# Nanobody mutations at a helical site on an S9 peptidase

The target was a Bacillales protein containing a peptidase S9 prolyl oligopeptidase catalytic domain: MIIVEHDCIESIPVLHVVKQSLFSEKLPLVFFVHGFTSTKEQNLNYAYLMAQKGFRVLLPEALHHGERNNGMNEKELSFHFWDIVLNTIGDLNVIKNHYAKKEMIDSENIGVSGTSMGGIVTLGALTQFDWISAAVSLMGNPNYEQFAQWQLEIIKKQGLQLPLSEDKLNHFMSVLRQYDLSLQPEKLNGRPLLFWHGKQDSVVPFSYAYQFYESLKPQYDQDKWSFIVDEKAGHKVSLEGVNATVEWFEKHLQTVE

The starting binder was this nanobody (VHH): EVQLVESGGGVVQPGRSLRLSCAASGFTFSSGWMHWVRQAPGKGLEWIGNIRDGLTAVYNPSLKSLVTISRDDSTNTLYLQMNSLRAEDTAIYYCARNDYLSLLTLFDPELLQYWGKGTLVTVSS

In silico complex, binder last:
């Protein structure tokens, strides 16, 4: 029987999904981070499939989303996009330490994954945390600086004025560079990473993740470095993307005795 | 209640190094964002950098070669190491905290939620 518990860790709401018979055990752990404007409940399908495989699954609520919503509309929320990403990266460590302290985690077998914004969070987390053993990015982007620049160009083309001086913009970009995996690929340290992305995605462009993947492919262990392309998909993960996520963590997180 | 207490300020000669400390209490130290900010005489607030538990510290690019931010979670203490000090580094140095990172506070540190009293550093020959 799979159970879903609602936990709150340092004001971070989390869905905790696990087999009831394994609840108190040290288990391999998987984080799954939801997308922009979504909620933690929207990814229970991933969590159910992973919990059936014996994982402890944690679905955190991103800042300003779901139970942390403070009444912002989508436009107001979009001005906080990078605040949300960076805070959510840090939240993963707070949550991980909470469950580790409860002796519920196999510390050598921790995965991080997410969709859209959650994929972006996942790729930034790899620059910060050695405790991540394997990861899956669904429609994410490792190029934080370039993606932020692209977002600003979209805003300008929509006729919106940005009251940011060149100095303020440079300062903003310097912060994003610290989490930009494309500028520090050595932080991967050979860890297993799966990308899934639709080629027609107009929300998080396909090419950033794909070019990053191709640039490292010659020097990466091919069992640990994979990109699944969906030629026709836009900004929506296919059933095969869902299944590939579960299979990736089964391959790379379980201990072989 | 949140309390932030800076120490380690004083008079120091140019070219020397100094380490500032910030003792923190009244919150879970590891869950929020800790900052260093300074104010030179007659100037506005200048953000130095920030850190959160488990994350690489982020610095103001103009100060990155001068400073190192670190933390000790066993003592709930934030540190600022400053090297090769110059007279222009004379300032009141503040420890500050936010529960959440706001990238806008890097441009307007007055928006930070919780502040220490500050510690004066005077760099003079």
């Amino acid at each position: 029987m799979i159970i879903v518990e609602h936990d709150c860790i340092e004001s971070i709401p989390v869905l905790h999904v696990v087999k009831q018979s394994l609840f108190s055990e040290k288990l391999p752990l998987v984080f799954f981070v939801h997308g922009f404007t979504s909620t933690k409940e929207q990814n229970l399908n991933y969590a159910y499939l992973m919990a059936q495989k014996g994982f402890r699954v944690l679905l955190p609520e991103a800042l300003h989303h779901g139970e942390r919503n403070n009444g912002m509309n989508e436009k107001e929320l979009s001005f906080h996009f990078w605040d949300i990403v960076l805070n959510t990266i840090g939240d993963l460590n707070v949550i991980k330490n909470h469950y580790a302290k409860k002796e519920m985690i196999d510390s050598e077998n921790i995965g991080v994954s997410g969709t859209s914004m959650g994929g972006i969070v996942t790729l930034g987390a790899l620059t910060q945390f050695d405790w991540i053993s394997a990861a899956v990015s669904l429609m994410g982007n490792p190029n934080y600086e370039q993606f932020a620049q692209w977002q600003l160009e979209i805003i300008k083309k929509q006729g919106l004025q940005l009251p940011l001086s060149e100095d303020k913009l440079n300062h903003f970009m310097s912060v994003l560079r610290q989490y930009d995996l494309s500028l520090q690929p050595e932080k991967l340290n050979g860890r297993p990473l799966l990308f899934w992305h639709g080629k027609q995605d107009s929300v998080v462009p396909f090419s950033y993740a794909y070019q990053f993947y191709e640039s490292l492919k010659p020097q990466y262990d091919q069992d640990k470095w994979s990109f699944i392309v969906d030629e026709k998909a836009g900004h929506k993960v296919s059933l095969e993307g869902v299944n590939a996520t579960v299979e990736w963590f089964e391959k790379h997180l379980q201990t072989v005795e | 209640e949140v309390q932030l207490v800076e120490s380690g300020g004083g008079v120091v000669q140019p070219g020397r190094s100094l380490r500032l400390s910030c003792a923190a209490s009244g919150f879970t130290f590891s869950s929020g964002w800790m900052h260093w900010v300074r104010q030179a005489p007659g100037k506005g607030l200048e953000w130095i950098g920030n850190i959160r538990d488990g994350l690489t510290a982020v610095y103001n690019p103009s100060l990155k070669s001068l400073v190192t931010i670190s933390r000790d979670d066993s003592t709930n203490t934030l540190y600022l190491q400053m090297n090769s000090l110059r007279a222009e580094d004379t300032a009141i140095y503040y420890c500050a905290r936010n529960d959440y990172l706001s990238l806008l506070t890097l441009f307007d540190p007055e928006l930070l939620q919780y502040w220490g009293k500050g510690t004066l550093v005077t760099v003079s020959s």

The site was mostly helical, taking in target residues from Trp82 to Val94 and from Lys168 to Tyr179, along with Glu10, Leu63, Gln128 and Phe129. Numbering runs sequentially along each chain, not by an antibody scheme. All structures and binding changes here were computed, not measured. Each mutant was built on, and compared with, the best nanobody so far, called the reference.

## CDR3 and CDR1 contacts

The first mutant was Tyr100→Thr + Leu106→Arg, both in CDR3. Tyr100 had rested against target Leu63, and Leu106 against target Val175. Predicted affinity fell sharply, and the nanobody could not be placed reliably on the target. Replacing two hydrophobic contacts with polar side chains probably cost too much, though the damage could not be assigned to either alone.

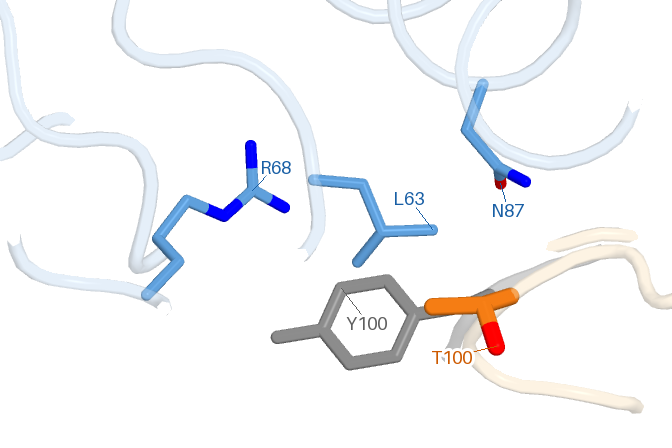
Tyr100→Thr near target Leu63, Arg68 and Asn87, with the old side chain gray, the new one orange and target residues blue. Dashes in these pictures mark polar contacts in a single prediction; the text follows the consensus of the predictions, so the two can differ.

Next came Ser31→Arg + Leu101→Tyr. Ser31, in CDR1, had touched target Glu10, while Leu101, in CDR3, lay against target Leu86 and hydrogen-bonded through its backbone to target Asn87. Computed binding went far down, leaving no trustworthy complex. Arginine beside a glutamate looks attractive on paper, but either enlarged side chain may have been too bulky.

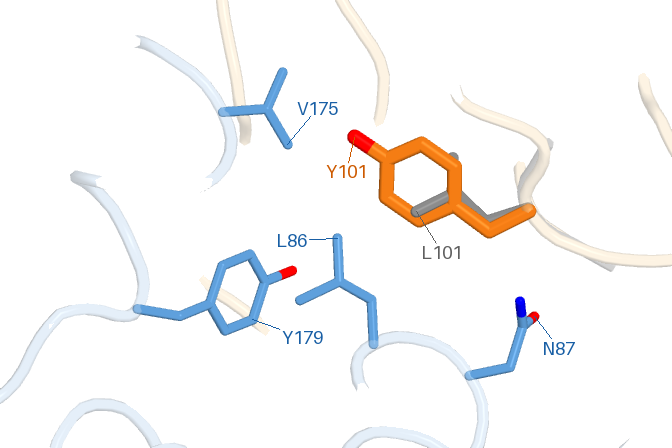
Leu101→Tyr with target Leu86, Asn87, Val175 and Tyr179.

## CDR2 beside target Asn93

In Asp53→Ala + Asn98→Ser, the CDR2 aspartate had hydrogen-bonded to target Asn93 through both backbone and side chain. Asn98, in CDR3, had no lasting contact. Predicted affinity rose, and this mutant became the reference. Ala53 kept only the backbone bond. Elsewhere, binder Arg52 gained packing against target Asp91, and binder Phe107 lost its contact with target Phe172. These shifts did not clearly explain the gain or show which mutation supplied it.

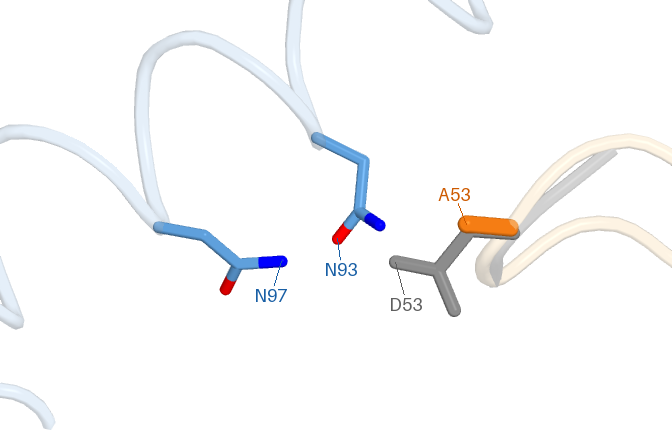
Asp53→Ala beside target Asn93 and Asn97.

Gly54→Lys changed the adjacent CDR2 residue, which had only grazed target Asn93, Gln128 and Phe129. Predicted affinity was much lower, with no dependable binding geometry. Glycine fits tight spaces and allows unusual backbone angles, so lysine may have crowded the target or distorted the loop.

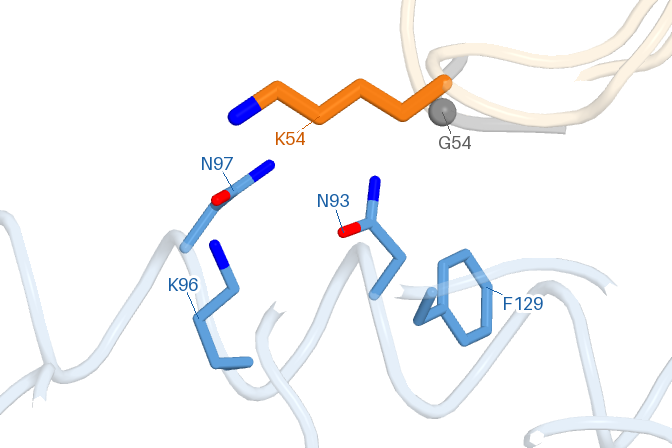
Gly54→Lys among target Asn93, Lys96, Asn97 and Phe129.

## Around target Leu164 and Val175

Leu104→Arg replaced a CDR3 leucine that had leaned on target Leu164. Computed binding went up, and the mutation was carried forward. Arg104 found no steady partner, so its contacts did not account for the improvement. The position may be exposed enough to suit a charged, well-solvated side chain better than a greasy one.

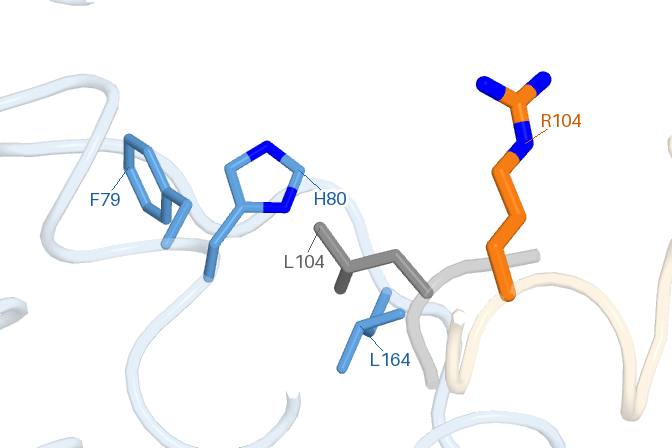
Leu104→Arg with target Phe79, His80 and Leu164.

Val58→Asn + Glu110→Ser followed. Val58, in CDR2, had contacted target Val175 and Gln178, whereas Glu110, in CDR3, had no regular partner. Predicted affinity was higher, so both mutations joined the reference. Asn58 still touched Val175 but no longer Gln178, and Ser110 made no persistent contact. The contacts offered no explanation, and either mutation could have been responsible.

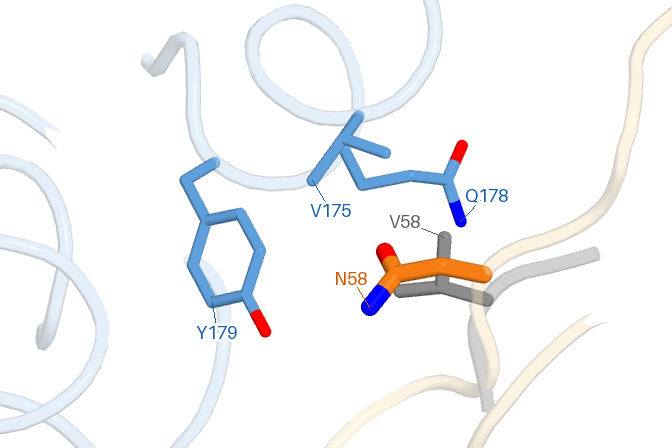
Val58→Asn near target Val175, Gln178 and Tyr179.

## Leucines in CDR2 and CDR3

Leu55→Asp altered a CDR2 residue that had nestled against target Gly90, Gln128 and Phe129. The result was a large fall in predicted affinity. Asp55 held none of those contacts, and binder Ser31 also lost touch with target Glu10. A short, charged side chain was probably a poor match here, since burying a carboxylate against a phenyl ring strips away its water without compensation.

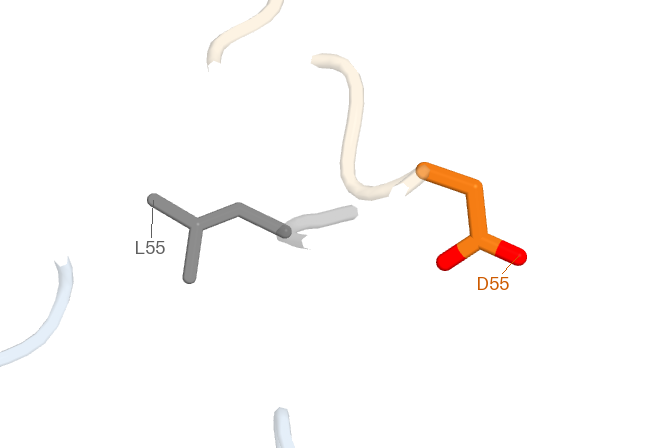
Leu55→Asp, with the old binder overlaid on the new pose and no target residue near enough to draw.

Leu106→Tyr changed a CDR3 leucine that by now touched both His171 and Val175 of the target. Computed binding went down steeply. Tyrosine kept the Val175 contact but lost His171. Those residues lie about one helical turn apart, and a branched aliphatic side chain likely fitted between them better than a long, flat ring.

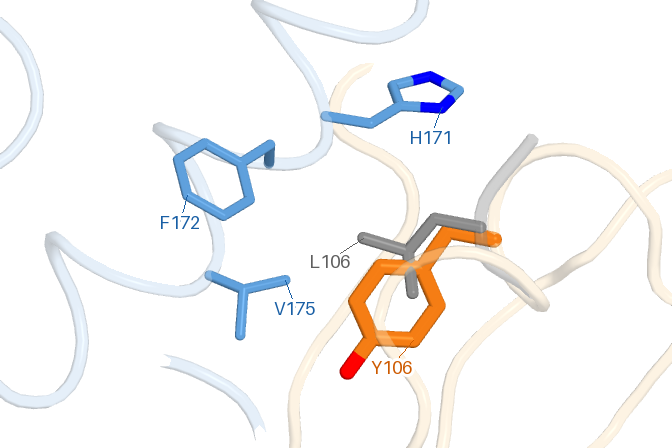
Leu106→Tyr with target His171, Phe172 and Val175.

## CDR1 beside target Glu10

Ser31→Phe put an aromatic ring where serine had touched only target Glu10. Predicted affinity was essentially unchanged, and the reference stayed. Phe31 kept that contact and reached target Ile12 and Val94 as well. There was evidently room for a large side chain, but extra contacts did not translate into a gain. This also made bulk at position 31 a weaker explanation for the earlier Ser31→Arg + Leu101→Tyr result.

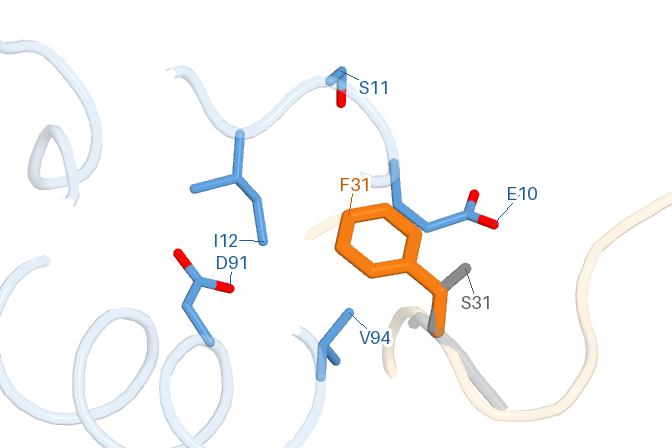
Ser31→Phe among target Glu10, Ser11, Ile12, Asp91 and Val94.

In Thr28→Asn, the original threonine had both packed against target Glu10 and hydrogen-bonded to it. Computed binding held about level, and the mutation was not kept. Asparagine made the same kinds of contact, suggesting that either small hydrogen-bond donor could serve the carboxylate.

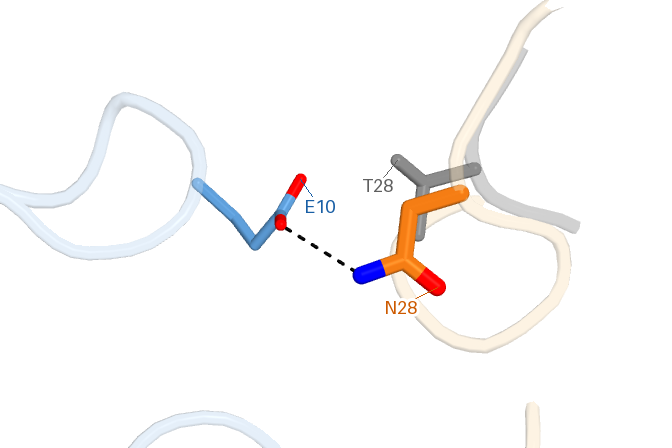
Thr28→Asn beside target Glu10.

Ser31→Thr + Leu106→Glu combined changes to the serine next to target Glu10 and the leucine spanning target His171 and Val175. Predicted affinity fell a long way, and no convincing complex emerged. Since position 31 had tolerated phenylalanine, the likelier cause was a charge at the packing position 106, although the pair did not isolate it.

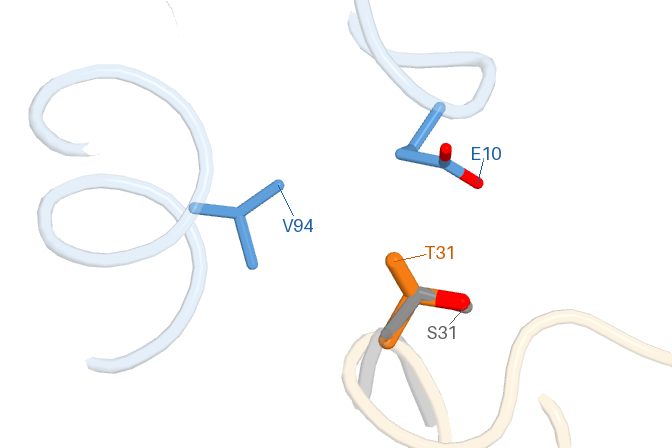
Ser31→Thr near target Glu10 and Val94, with the mutant overlaid on the reference pose.

## Across the target helices

The next mutant was Tyr59→Met + Leu103→Lys. Tyr59, in CDR2, had merely brushed target Ser174. Leu103, in CDR3, had sat among target Trp82, Leu86, Phe172 and Val175, with a backbone hydrogen bond to target Asp83. Computed binding went down heavily, and the nanobody's placement became uncertain. Putting a charge into that hydrophobic cluster was the most plausible cause, though Met59 may have contributed.

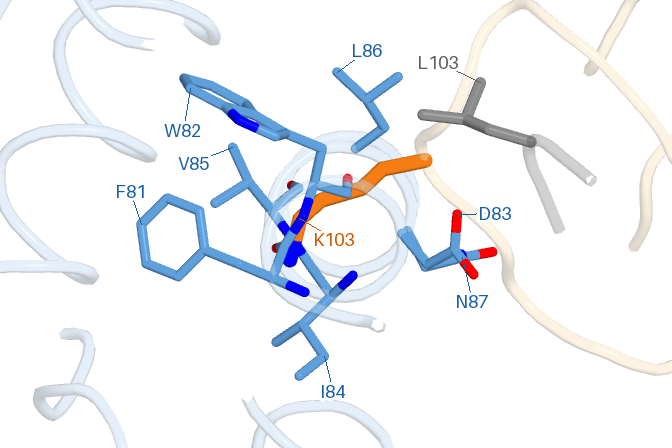
Leu103→Lys overlaid on the reference pose, with target residues including Trp82, Asp83 and Leu86.

For Asn58→Phe + Ser102→Val, the CDR2 asparagine had rested on target Val175, and the CDR3 serine had made only glancing contact with target Asp83. Predicted affinity came out far lower, without a reliable pose to inspect. Phenylalanine may have been too large for a position that accepted valine and asparagine. Alternatively, Val102 may have disturbed the loop between binder Leu101 and Leu103.

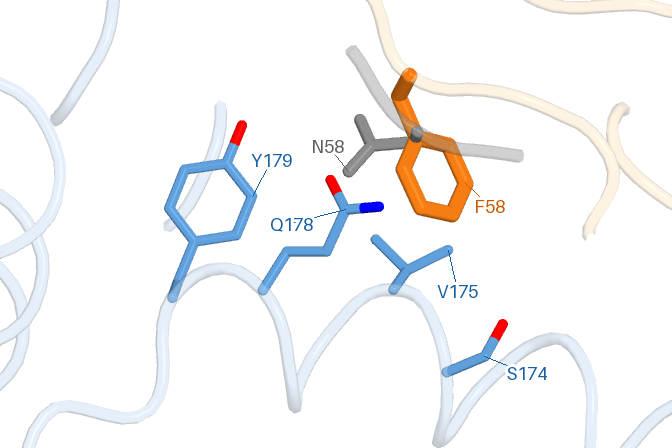
Asn58→Phe with target Ser174, Val175, Gln178 and Tyr179.

Ala53→Asp + Thr105→Ser restored the original CDR2 aspartate. Ala53 by then only skimmed target Asn93, and Thr105, in CDR3, had no stable contact. Computed binding hardly moved, so the reference was retained. Asp53 regained the backbone bond to Asn93, Ser105 stayed unengaged, and binder framework residue Trp47 picked up target His171. This suggested that alanine was not essential at position 53, though a second mutation accompanied the change in each direction.

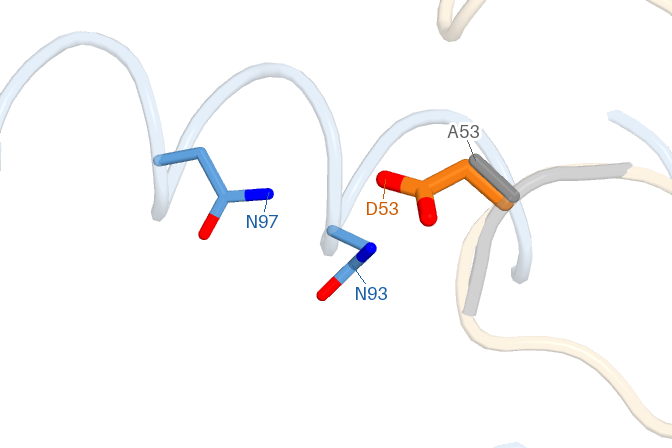
Ala53→Asp beside target Asn93 and Asn97.

Trp33→Val + Leu106→Asn replaced a CDR1 tryptophan that had hydrogen-bonded to target Asn87, together with the leucine on target His171 and Val175. Predicted affinity fell steeply, and no credible binding mode remained. Valine cannot supply the indole's hydrogen bond, and asparagine lacks leucine's nonpolar surface, so either loss could have mattered.

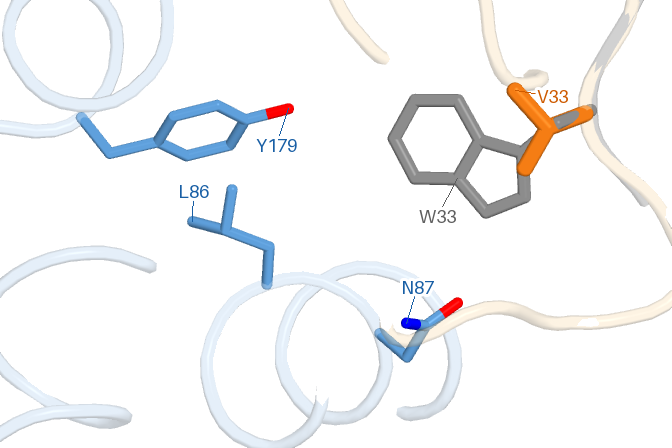
Trp33→Val near target Leu86, Asn87 and Tyr179, with the mutant overlaid on the reference pose.

## The whole interface

The best design carried Asp53→Ala + Val58→Asn + Asn98→Ser + Leu104→Arg + Glu110→Ser. Its predicted affinity was far higher than the starting nanobody's, and its interface was modelled with confidence.

Its sequence was: EVQLVESGGGVVQPGRSLRLSCAASGFTFSSGWMHWVRQAPGKGLEWIGNIRAGLTANYNPSLKSLVTISRDDSTNTLYLQMNSLRAEDTAIYYCARSDYLSLRTLFDPSLLQYWGKGTLVTVSS

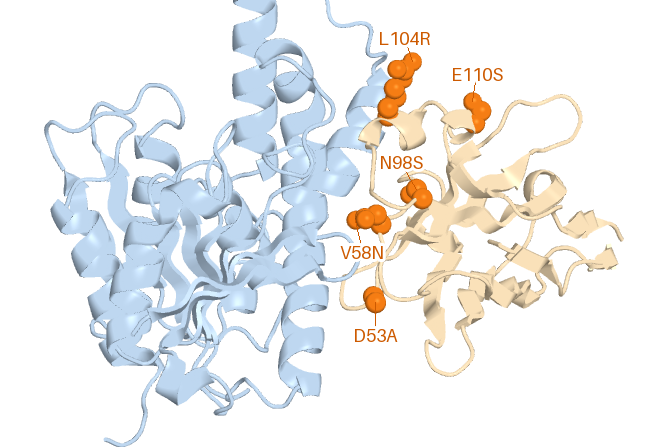
The final complex, with the target pale blue, the binder pale orange and side chains that differ from the start as orange spheres.

The predictions favored a binder built around leucines: Leu103 in the cluster of target Trp82, Leu86, Phe172 and Val175, Leu101 on target Leu86, Leu106 across target His171 and Val175, and Leu55 by target Phe129. Single mutations supported this at positions 55 and 106, while the evidence at 101 and 103 came from pairs. Aromatic side chains extended the packing, with Tyr100 on target Leu63 and Phe107 on target Leu164 and Lys168.

Polar contacts completed the modelled interface. Binder Thr28 bonded to target Glu10, Trp33 to target Asn87, Thr56 to target Gln128 and framework Asn60 to target His171, while binder Arg52 formed a salt bridge with target Asp91.

On the binder, the predictions favored keeping Gly54, using arginine over leucine at 104 and, less certainly, keeping a modest side chain at 58. Positions 28, 31 and probably 53 allowed some variety. The changes to avoid were a charge at 55, tyrosine at 106 and, on the evidence of paired mutations, charged or polar replacements for Leu103 and Leu106.